Tuning a minibinder against Der p 5

A phenylalanine juts from a helix of the mite allergen Der p 5, with a tyrosine, a methionine and many charged residues nearby. This is the target site for a 63-residue minibinder that meets it with two helices. Nothing here is measured in a laboratory: structures and outcomes alike are computed predictions.

Target sequence: MKFIIAFFVATLAVMTVSGEDKKHDYQNEFDFLLMERIHEQIKKGELALFYLQEQINHFEEKPTKEMKDKIVAEMDTIIAMIDGVRGVLDRLMQRKDLDIFEQYNLEMAKKSGDILERDLKKEEARVKKIEV

Starting binder: MSEELKEAMRVLKVAMAGEKRLLAKVEETGDDDLTKLWRAATHIIMDGNFAVSRARRKAEAEQ

The two are predicted to dock like this:
């Protein structure tokens, strides 16, 4: 997961130094790839939360330090992904040539990330409250 | 632009309006089951929107 986030950041930096005419062509293709990749990452994070909730239920029944550390690390990784892509989403939403479908998807990706982060922090507090 | 693409766009616009109403309920209530339903709905709608956007942009590039 962190290598994917680092790849996003590095690739975005390279694209911002392109020339003006080629910049528009590459930026369009790169930006649409980013939109879809961010959506995929958020969907994976939401799925991971779904499975983590069952792991947390099991942890509450039989608490161990190993399980606590594993669950918290996974949740922190997803939260870091959300933080990493938020700035990219804000930039993409500033584009003047988005159609209503693309604009909706960017707004929903941002909202989905925010709600996912909130739910992750709630579950993380639940786990951290249990001393092992 | 094909008639299938036009119909997909029309259906997606209706779905997007429905999703906004569902999100308002999620934010109002904080209900976990509604949130899961909302996530499922947004996955379907967003996947459809990306497919429609790709088709539109490809058709424009081929003109």
């Amino acid at each position: 997961m962190k290598f994917i986030i680092a790849f996003f950041v590095a690739t975005l930096a390279v694209m911002t130094v392109s020339g003006e005419d080629k910049k528009h062509d590459y930026q369009n293709e790169f930006d649409f790839l980013l939109m879809e990749r961010i959506h995929e990452q958020i969907k994976k994070g939401e799925l991971a939360l779904f499975y983590l909730q069952e792991q947390i239920n099991h942890f509450e029944e039989k608490p161990t330090k190993e399980m606590k550390d594993k669950i918290v690390a996974e949740m922190d990784t997803i939260i870091a992904m959300i933080d990493g892509v938020r700035g990219v989403l804000d930039r993409l939403m500033q584009r003047k040539d988005l159609d209503i479908f693309e604009q909706y998807n960017l707004e929903m990706a941002k909202k989905s990330g925010d709600i996912l982060e909130r739910d992750l922090k709630k579950e993380e507090a639940r786990v951290k409250k249990i001393e092992v | 632009m094909s008639e299938e693409l036009k119909e997909a766009m029309r259906v997606l616009k209706v779905a997007m309006a429905g999703e906004k109403r569902l999100l308002a309920k999620v934010e109002e209530t904080g209900d976990d089951d509604l949130t899961k339903l909302w996530r499922a709905a947004t996955h379907i709608i967003m996947d459809g929107n990306f497919a429609v956007s790709r088709a539109r942009r490809k058709a424009e590039a081929e003109q």

Each step makes one change to the baseline, the best binder so far.

1. Binder Leu23, on the first helix, rests against target Met108 and Lys111. Does glutamine in place of Leu23 disrupt association with the target? Result: No, predicted association is unaffected, and the baseline stays. Glutamine only grazes Lys111, and binder Glu27 loses its salt bridge to that lysine, so these contacts seem dispensable.

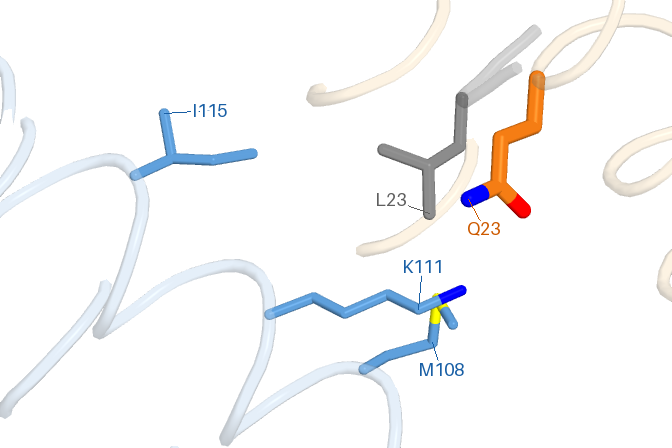
Glutamine (orange) in place of Leu23 (gray), with target Met108, Lys111 and Ile115 in blue. In every panel, a dashed line is a polar contact in that particular model; the description keeps to bonds found in a majority of the models.

2. Binder Arg57, on the second helix, touches target Phe32, hydrogen-bonds to the Asp97 backbone and pairs with Glu102. With asparagine in place of Arg57, how does the binder compare with the baseline? Result: It is predicted to bind worse, so arginine stays. Asparagine makes no lasting contact, probably because it lacks both reach and charge.

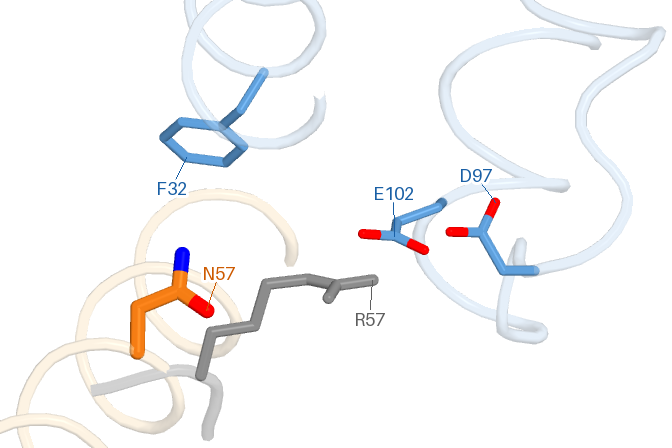
Asparagine in place of Arg57, with target Phe32, Asp97 and Glu102.

3. Binder Met9, on the first helix, lies against target Phe101. Can I order phenylalanine in place of Met9 without losing binding? Result: No, predicted binding drops sharply, and the change is discarded. The binder shifts, the new ring merely brushes target Phe7, Thr11 and Ile100, and binder Lys13 and Met16 leave Phe101. A rigid ring may not fit where flexible methionine does.

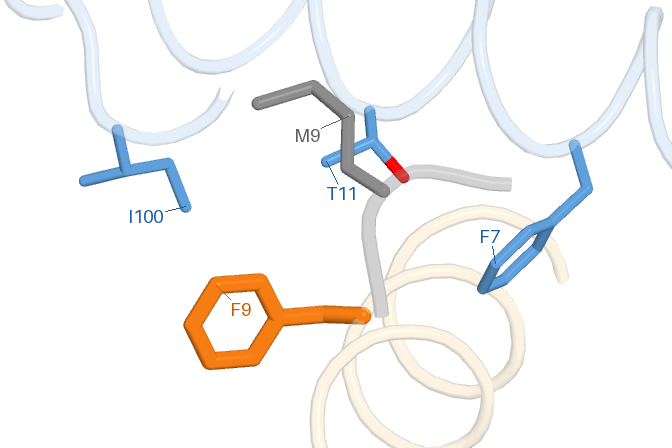
Phenylalanine in place of Met9, the old binder overlaid on the new pose, with target Phe7, Thr11 and Ile100.

4. Binder Arg39, on the second helix, forms salt bridges with target Glu46 and Asp119. Does lysine in place of Arg39 disrupt association? Result: No, modelled association is about the same, and the baseline keeps arginine. Lysine loses Asp119 but still pairs with Glu46, which may suffice in this design.

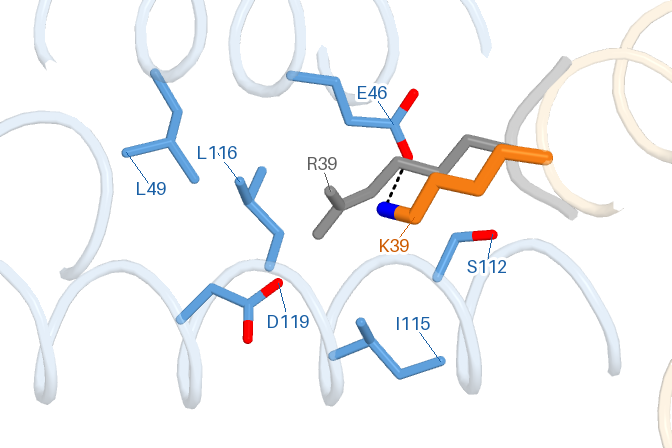
Lysine in place of Arg39, with target Glu46, Ser112 and Asp119.

5. Binder Lys20, on the first helix, leans on target Tyr104. With arginine in place of Lys20, how does binding compare? Result: It is predicted to be slightly better, and this becomes the baseline. Arginine keeps the tyrosine contact and adds a salt bridge to target Glu107, a possible source of the small gain.

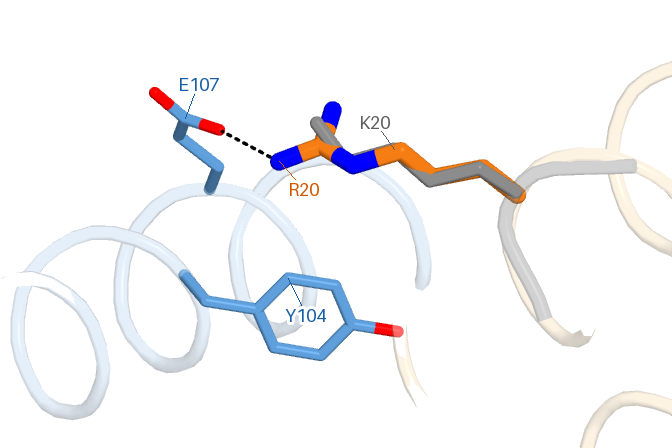
Arginine in place of Lys20, with target Tyr104 and Glu107.

6. Binder His43, on the second helix, touches target Lys43 and hydrogen-bonds to Glu46. Can I order glutamine in place of His43 without worrying about binding? Result: No, predicted binding probably drops, so histidine stays. Glutamine makes the same contacts, which leaves the apparent loss unexplained.

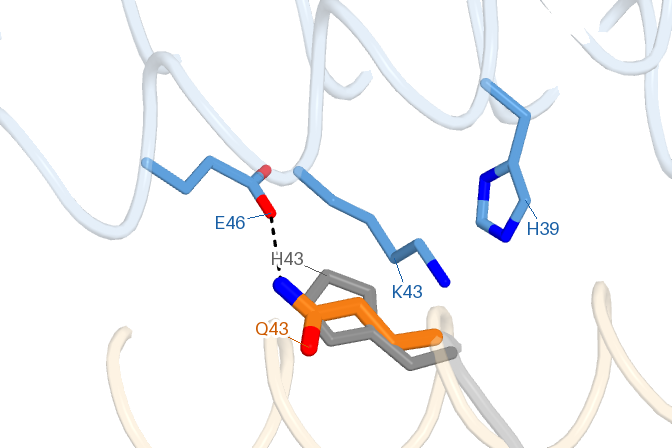
Glutamine in place of His43, with target His39, Lys43 and Glu46.

7. The binder now carries Arg20, and its Arg39 still bridges target Glu46 and Asp119. Does lysine in place of Arg39 disrupt association here? Result: Yes, predicted association is disrupted, and arginine remains. Lysine scarcely reaches Glu46, and the pose shifts. Arginine's broader charged tip may be the more dependable anchor, though the contacts do not say why lysine passes in step 4.

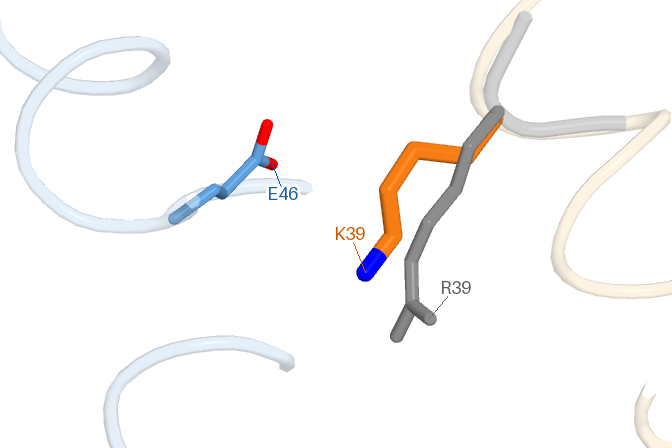
Lysine in place of Arg39, the old binder overlaid on the new pose, with target Glu46.

8. Binder Met46, on the second helix, nestles among target His39, Asn105 and Ala109, with a backbone hydrogen bond to Asn105. How does glutamine in place of Met46 compare with the baseline? Result: Predicted binding is comparable, and the change is not kept. Glutamine hydrogen-bonds to His39 and touches target Met108, while binder Lys13 leaves target Ile100 and Phe101 in a shifted pose. Gains and losses may cancel.

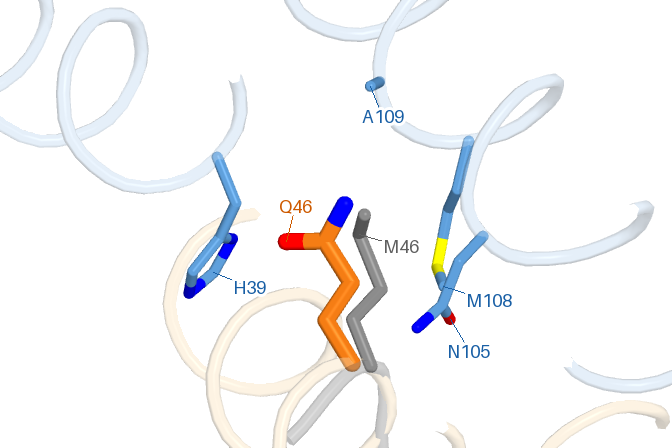
Glutamine in place of Met46, the old binder overlaid on the new pose, with target His39, Asn105 and Met108.

9. Binder His43 still meets target Lys43 and Glu46. Can I order asparagine in place of His43 without losing binding? Result: Yes, binding is expected to improve, and asparagine joins the baseline. It keeps both contacts and adds target His39, while binder Thr42 settles against target Met108. The compact amide may fit this design more snugly.

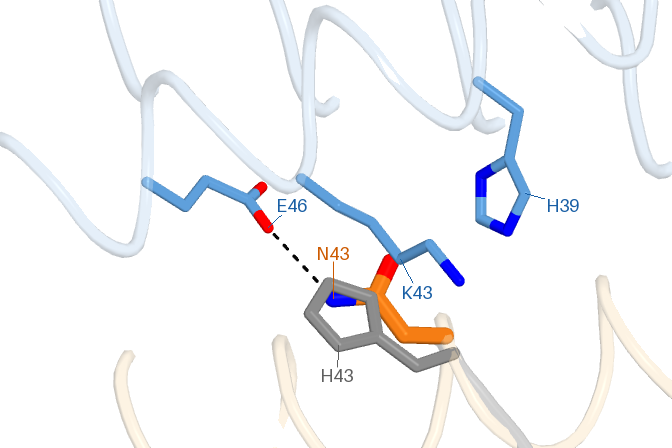
Asparagine in place of His43, with target His39, Lys43 and Glu46.

10. Binder Arg20 pairs with target Glu107. Does asparagine in place of Arg20 disrupt association? Result: No, computed association is essentially unaffected, and arginine stays. Asparagine only skims target Tyr104 and Met108, suggesting that the lost salt bridge is worth little.

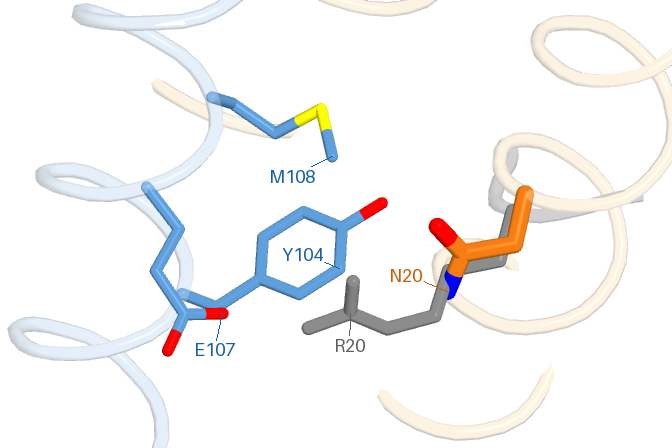
Asparagine in place of Arg20, with target Tyr104, Glu107 and Met108.

11. Binder Thr42, on the second helix, touches target Met108. With lysine in place of Thr42, how does the binder compare? Result: It is predicted to bind slightly better, and lysine is carried forward. It keeps the Met108 contact, pairs with target Glu46 and hydrogen-bonds to Ser112. Its length and charge likely open up partners that threonine cannot reach.

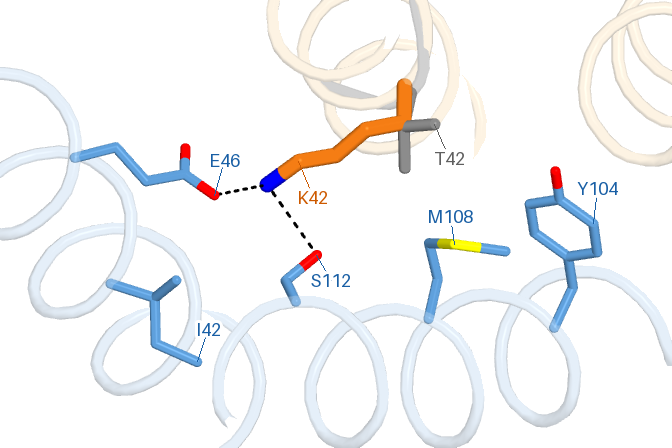
Lysine in place of Thr42, with target Glu46, Met108 and Ser112.

12. Binder Ala51, on the second helix, has no lasting contact with the target. Can I order proline in place of Ala51 without losing binding? Result: Yes, predicted binding holds steady, though the baseline keeps alanine. Proline also stays clear of the target, which may explain the tolerance, but it generally strains helices.

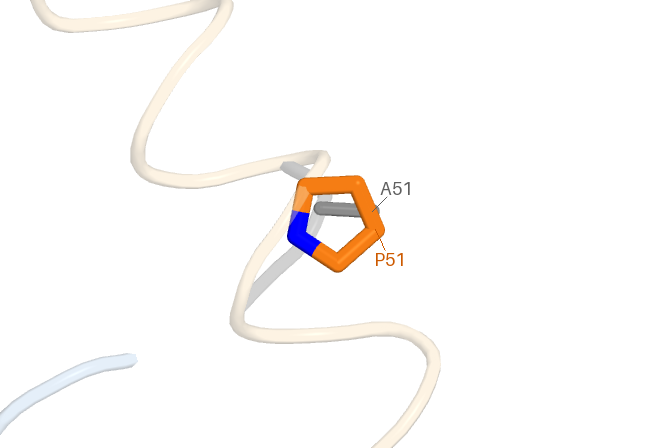
Proline in place of Ala51, with no target residue near enough to draw.

13. With Lys42 and Asn43 in the binder, its Met46 touches target His39, Asn105, Met108 and Ala109. Does glutamine in place of Met46 disrupt association now? Result: Yes, modelled association is disrupted, so methionine stays. Glutamine adds hydrogen bonds to His39 and the Asn105 backbone but again misses Ala109. Polar bonds seem an unreliable substitute for methionine's packing, matching it in one setting and not in another.

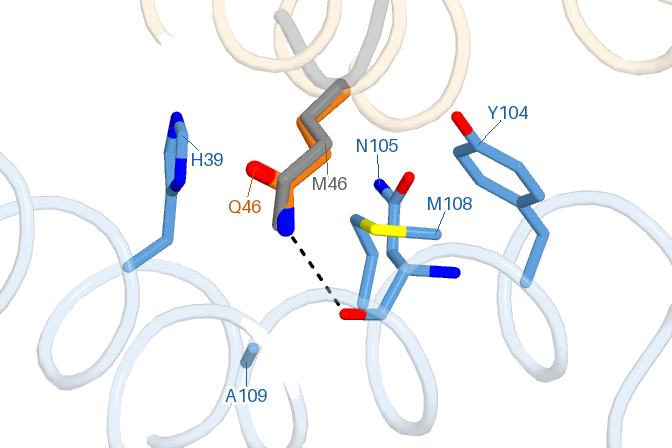
Glutamine in place of Met46, with target His39, Asn105, Met108 and Ala109.

14. Binder Asn43 touches target Lys43 and hydrogen-bonds to Glu46. How does aspartate in place of Asn43 compare with the baseline? Result: Predicted binding is comparable, and asparagine remains. Aspartate loses the hydrogen bond and puts a negative charge near Glu46, perhaps offset by its contact with positive Lys43.

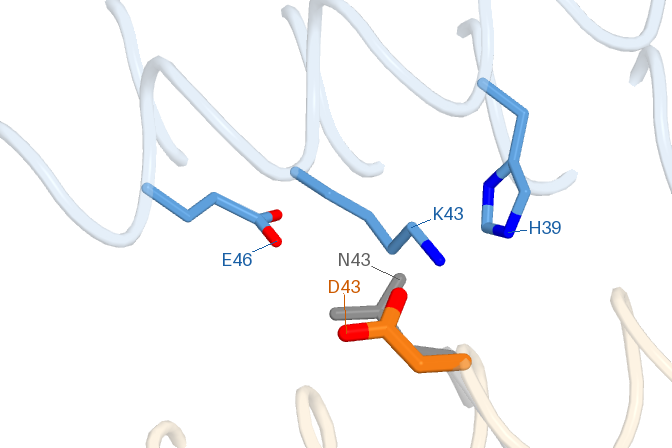
Aspartate in place of Asn43, with target His39, Lys43 and Glu46.

15. Binder Asn43 still engages target Lys43 and Glu46. Can I order histidine in place of Asn43, restoring the original residue, without losing binding? Result: Yes, binding is expected to hold steady, and the baseline stays. Histidine keeps both partners and touches target His39. Asparagine's earlier advantage may depend on its neighbors, which now include binder Lys42.

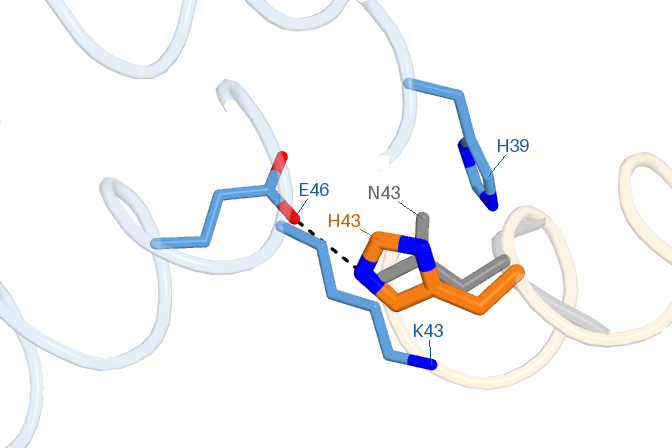
Histidine in place of Asn43, with target His39, Lys43 and Glu46.

16. Binder Lys42 engages target Glu46, Met108 and Ser112. Does isoleucine in place of Lys42 disrupt association? Result: Yes, predicted association is severely disrupted, and lysine stays. Isoleucine only brushes target Tyr104, Met108 and Ser112, and binder Glu19, Arg20 and Leu23 lose packing contacts. Threonine also lacks the salt bridge at little cost, so isoleucine's branched, nonpolar bulk probably adds to the damage.

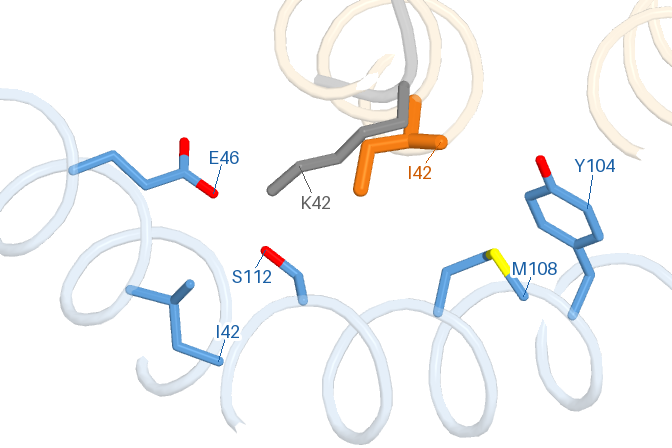
Isoleucine in place of Lys42, with target Glu46, Tyr104, Met108 and Ser112.

17. Binder Glu19, on the first helix, hydrogen-bonds to target Tyr104 and touches Met108. With alanine in place of Glu19, how does binding compare? Result: It is predicted to be slightly better, and alanine enters the baseline. Alanine hardly reaches Tyr104, while binder Arg20 regains a salt bridge to target Glu107 that lapses in step 11. Removing a neighboring negative charge may free the arginine.

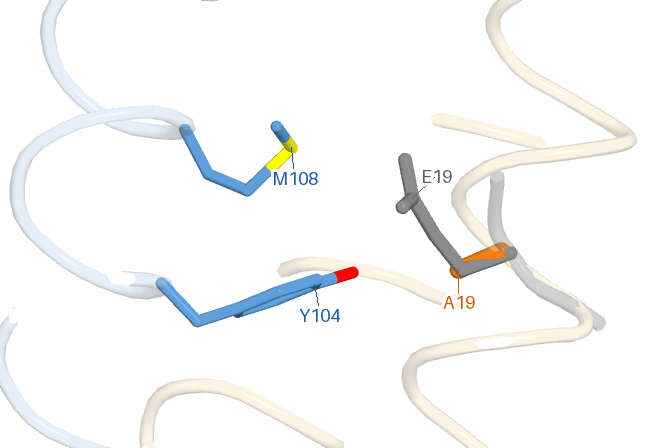
Alanine in place of Glu19, with target Tyr104 and Met108.

18. Binder Asp47, on the second helix, hydrogen-bonds to target His39 and pairs with Lys43, close to the like charge of Glu40. Can I order glutamate in place of Asp47 without losing binding? Result: Yes, predicted binding holds steady, and aspartate is retained. Glutamate adds packing against His39 but keeps the same attraction and repulsion, which likely explains the tie.

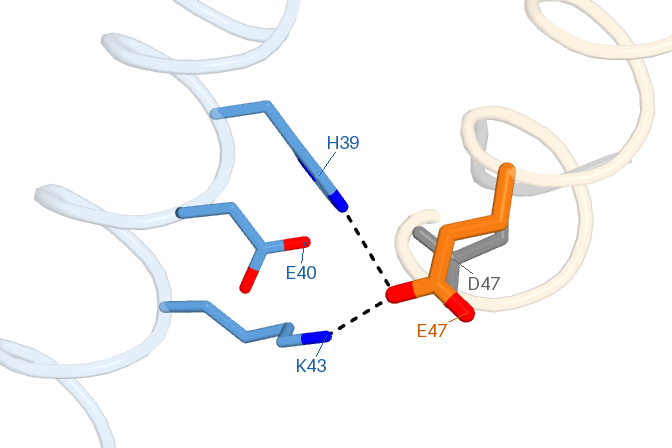
Glutamate in place of Asp47, with target His39, Glu40 and Lys43.

The best design overall comes from step 17 and carries Ala19, Arg20, Lys42 and Asn43. It is predicted to bind far better than the starting binder.

Final binder: MSEELKEAMRVLKVAMAGARRLLAKVEETGDDDLTKLWRAAKNIIMDGNFAVSRARRKAEAEQ

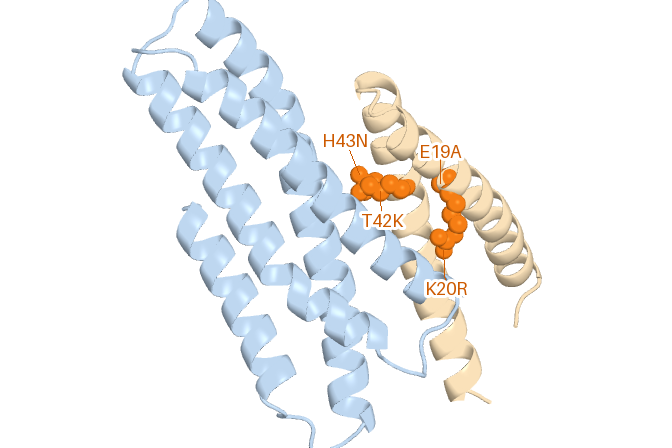
The final complex, with the target pale blue, the binder pale orange and the side chains that differ from the start as orange spheres.

What does this target want from a binder? The predictions favor a largely nonpolar center. Binder Met9, Leu12, Met16 and Val52 surround target Phe101, binder Ile45 meets target Tyr104, and binder Met46 and Phe50 lie against target His39 and Asn105. Of these, only positions 9 and 46 are tested, and flexible methionine is the safer choice at both.

Around that center, the predictions favor long, positive side chains facing the target's acids: binder Arg57 for Glu102, Arg39 for Glu46 and Asp119, and Lys42 for Glu46. Arginine at binder position 20 and alanine at 19 bring small predicted gains. Position 43 suits asparagine, although histidine and aspartate match it beside Lys42.

The predictions argue most strongly against phenylalanine at binder position 9 and isoleucine at 42, and plainly against shortening Arg57 to asparagine. Lysine at 39, glutamine at 46 and probably glutamine at 43 are also best avoided, and the first two show that a change that looks harmless on one baseline can cost predicted binding on another.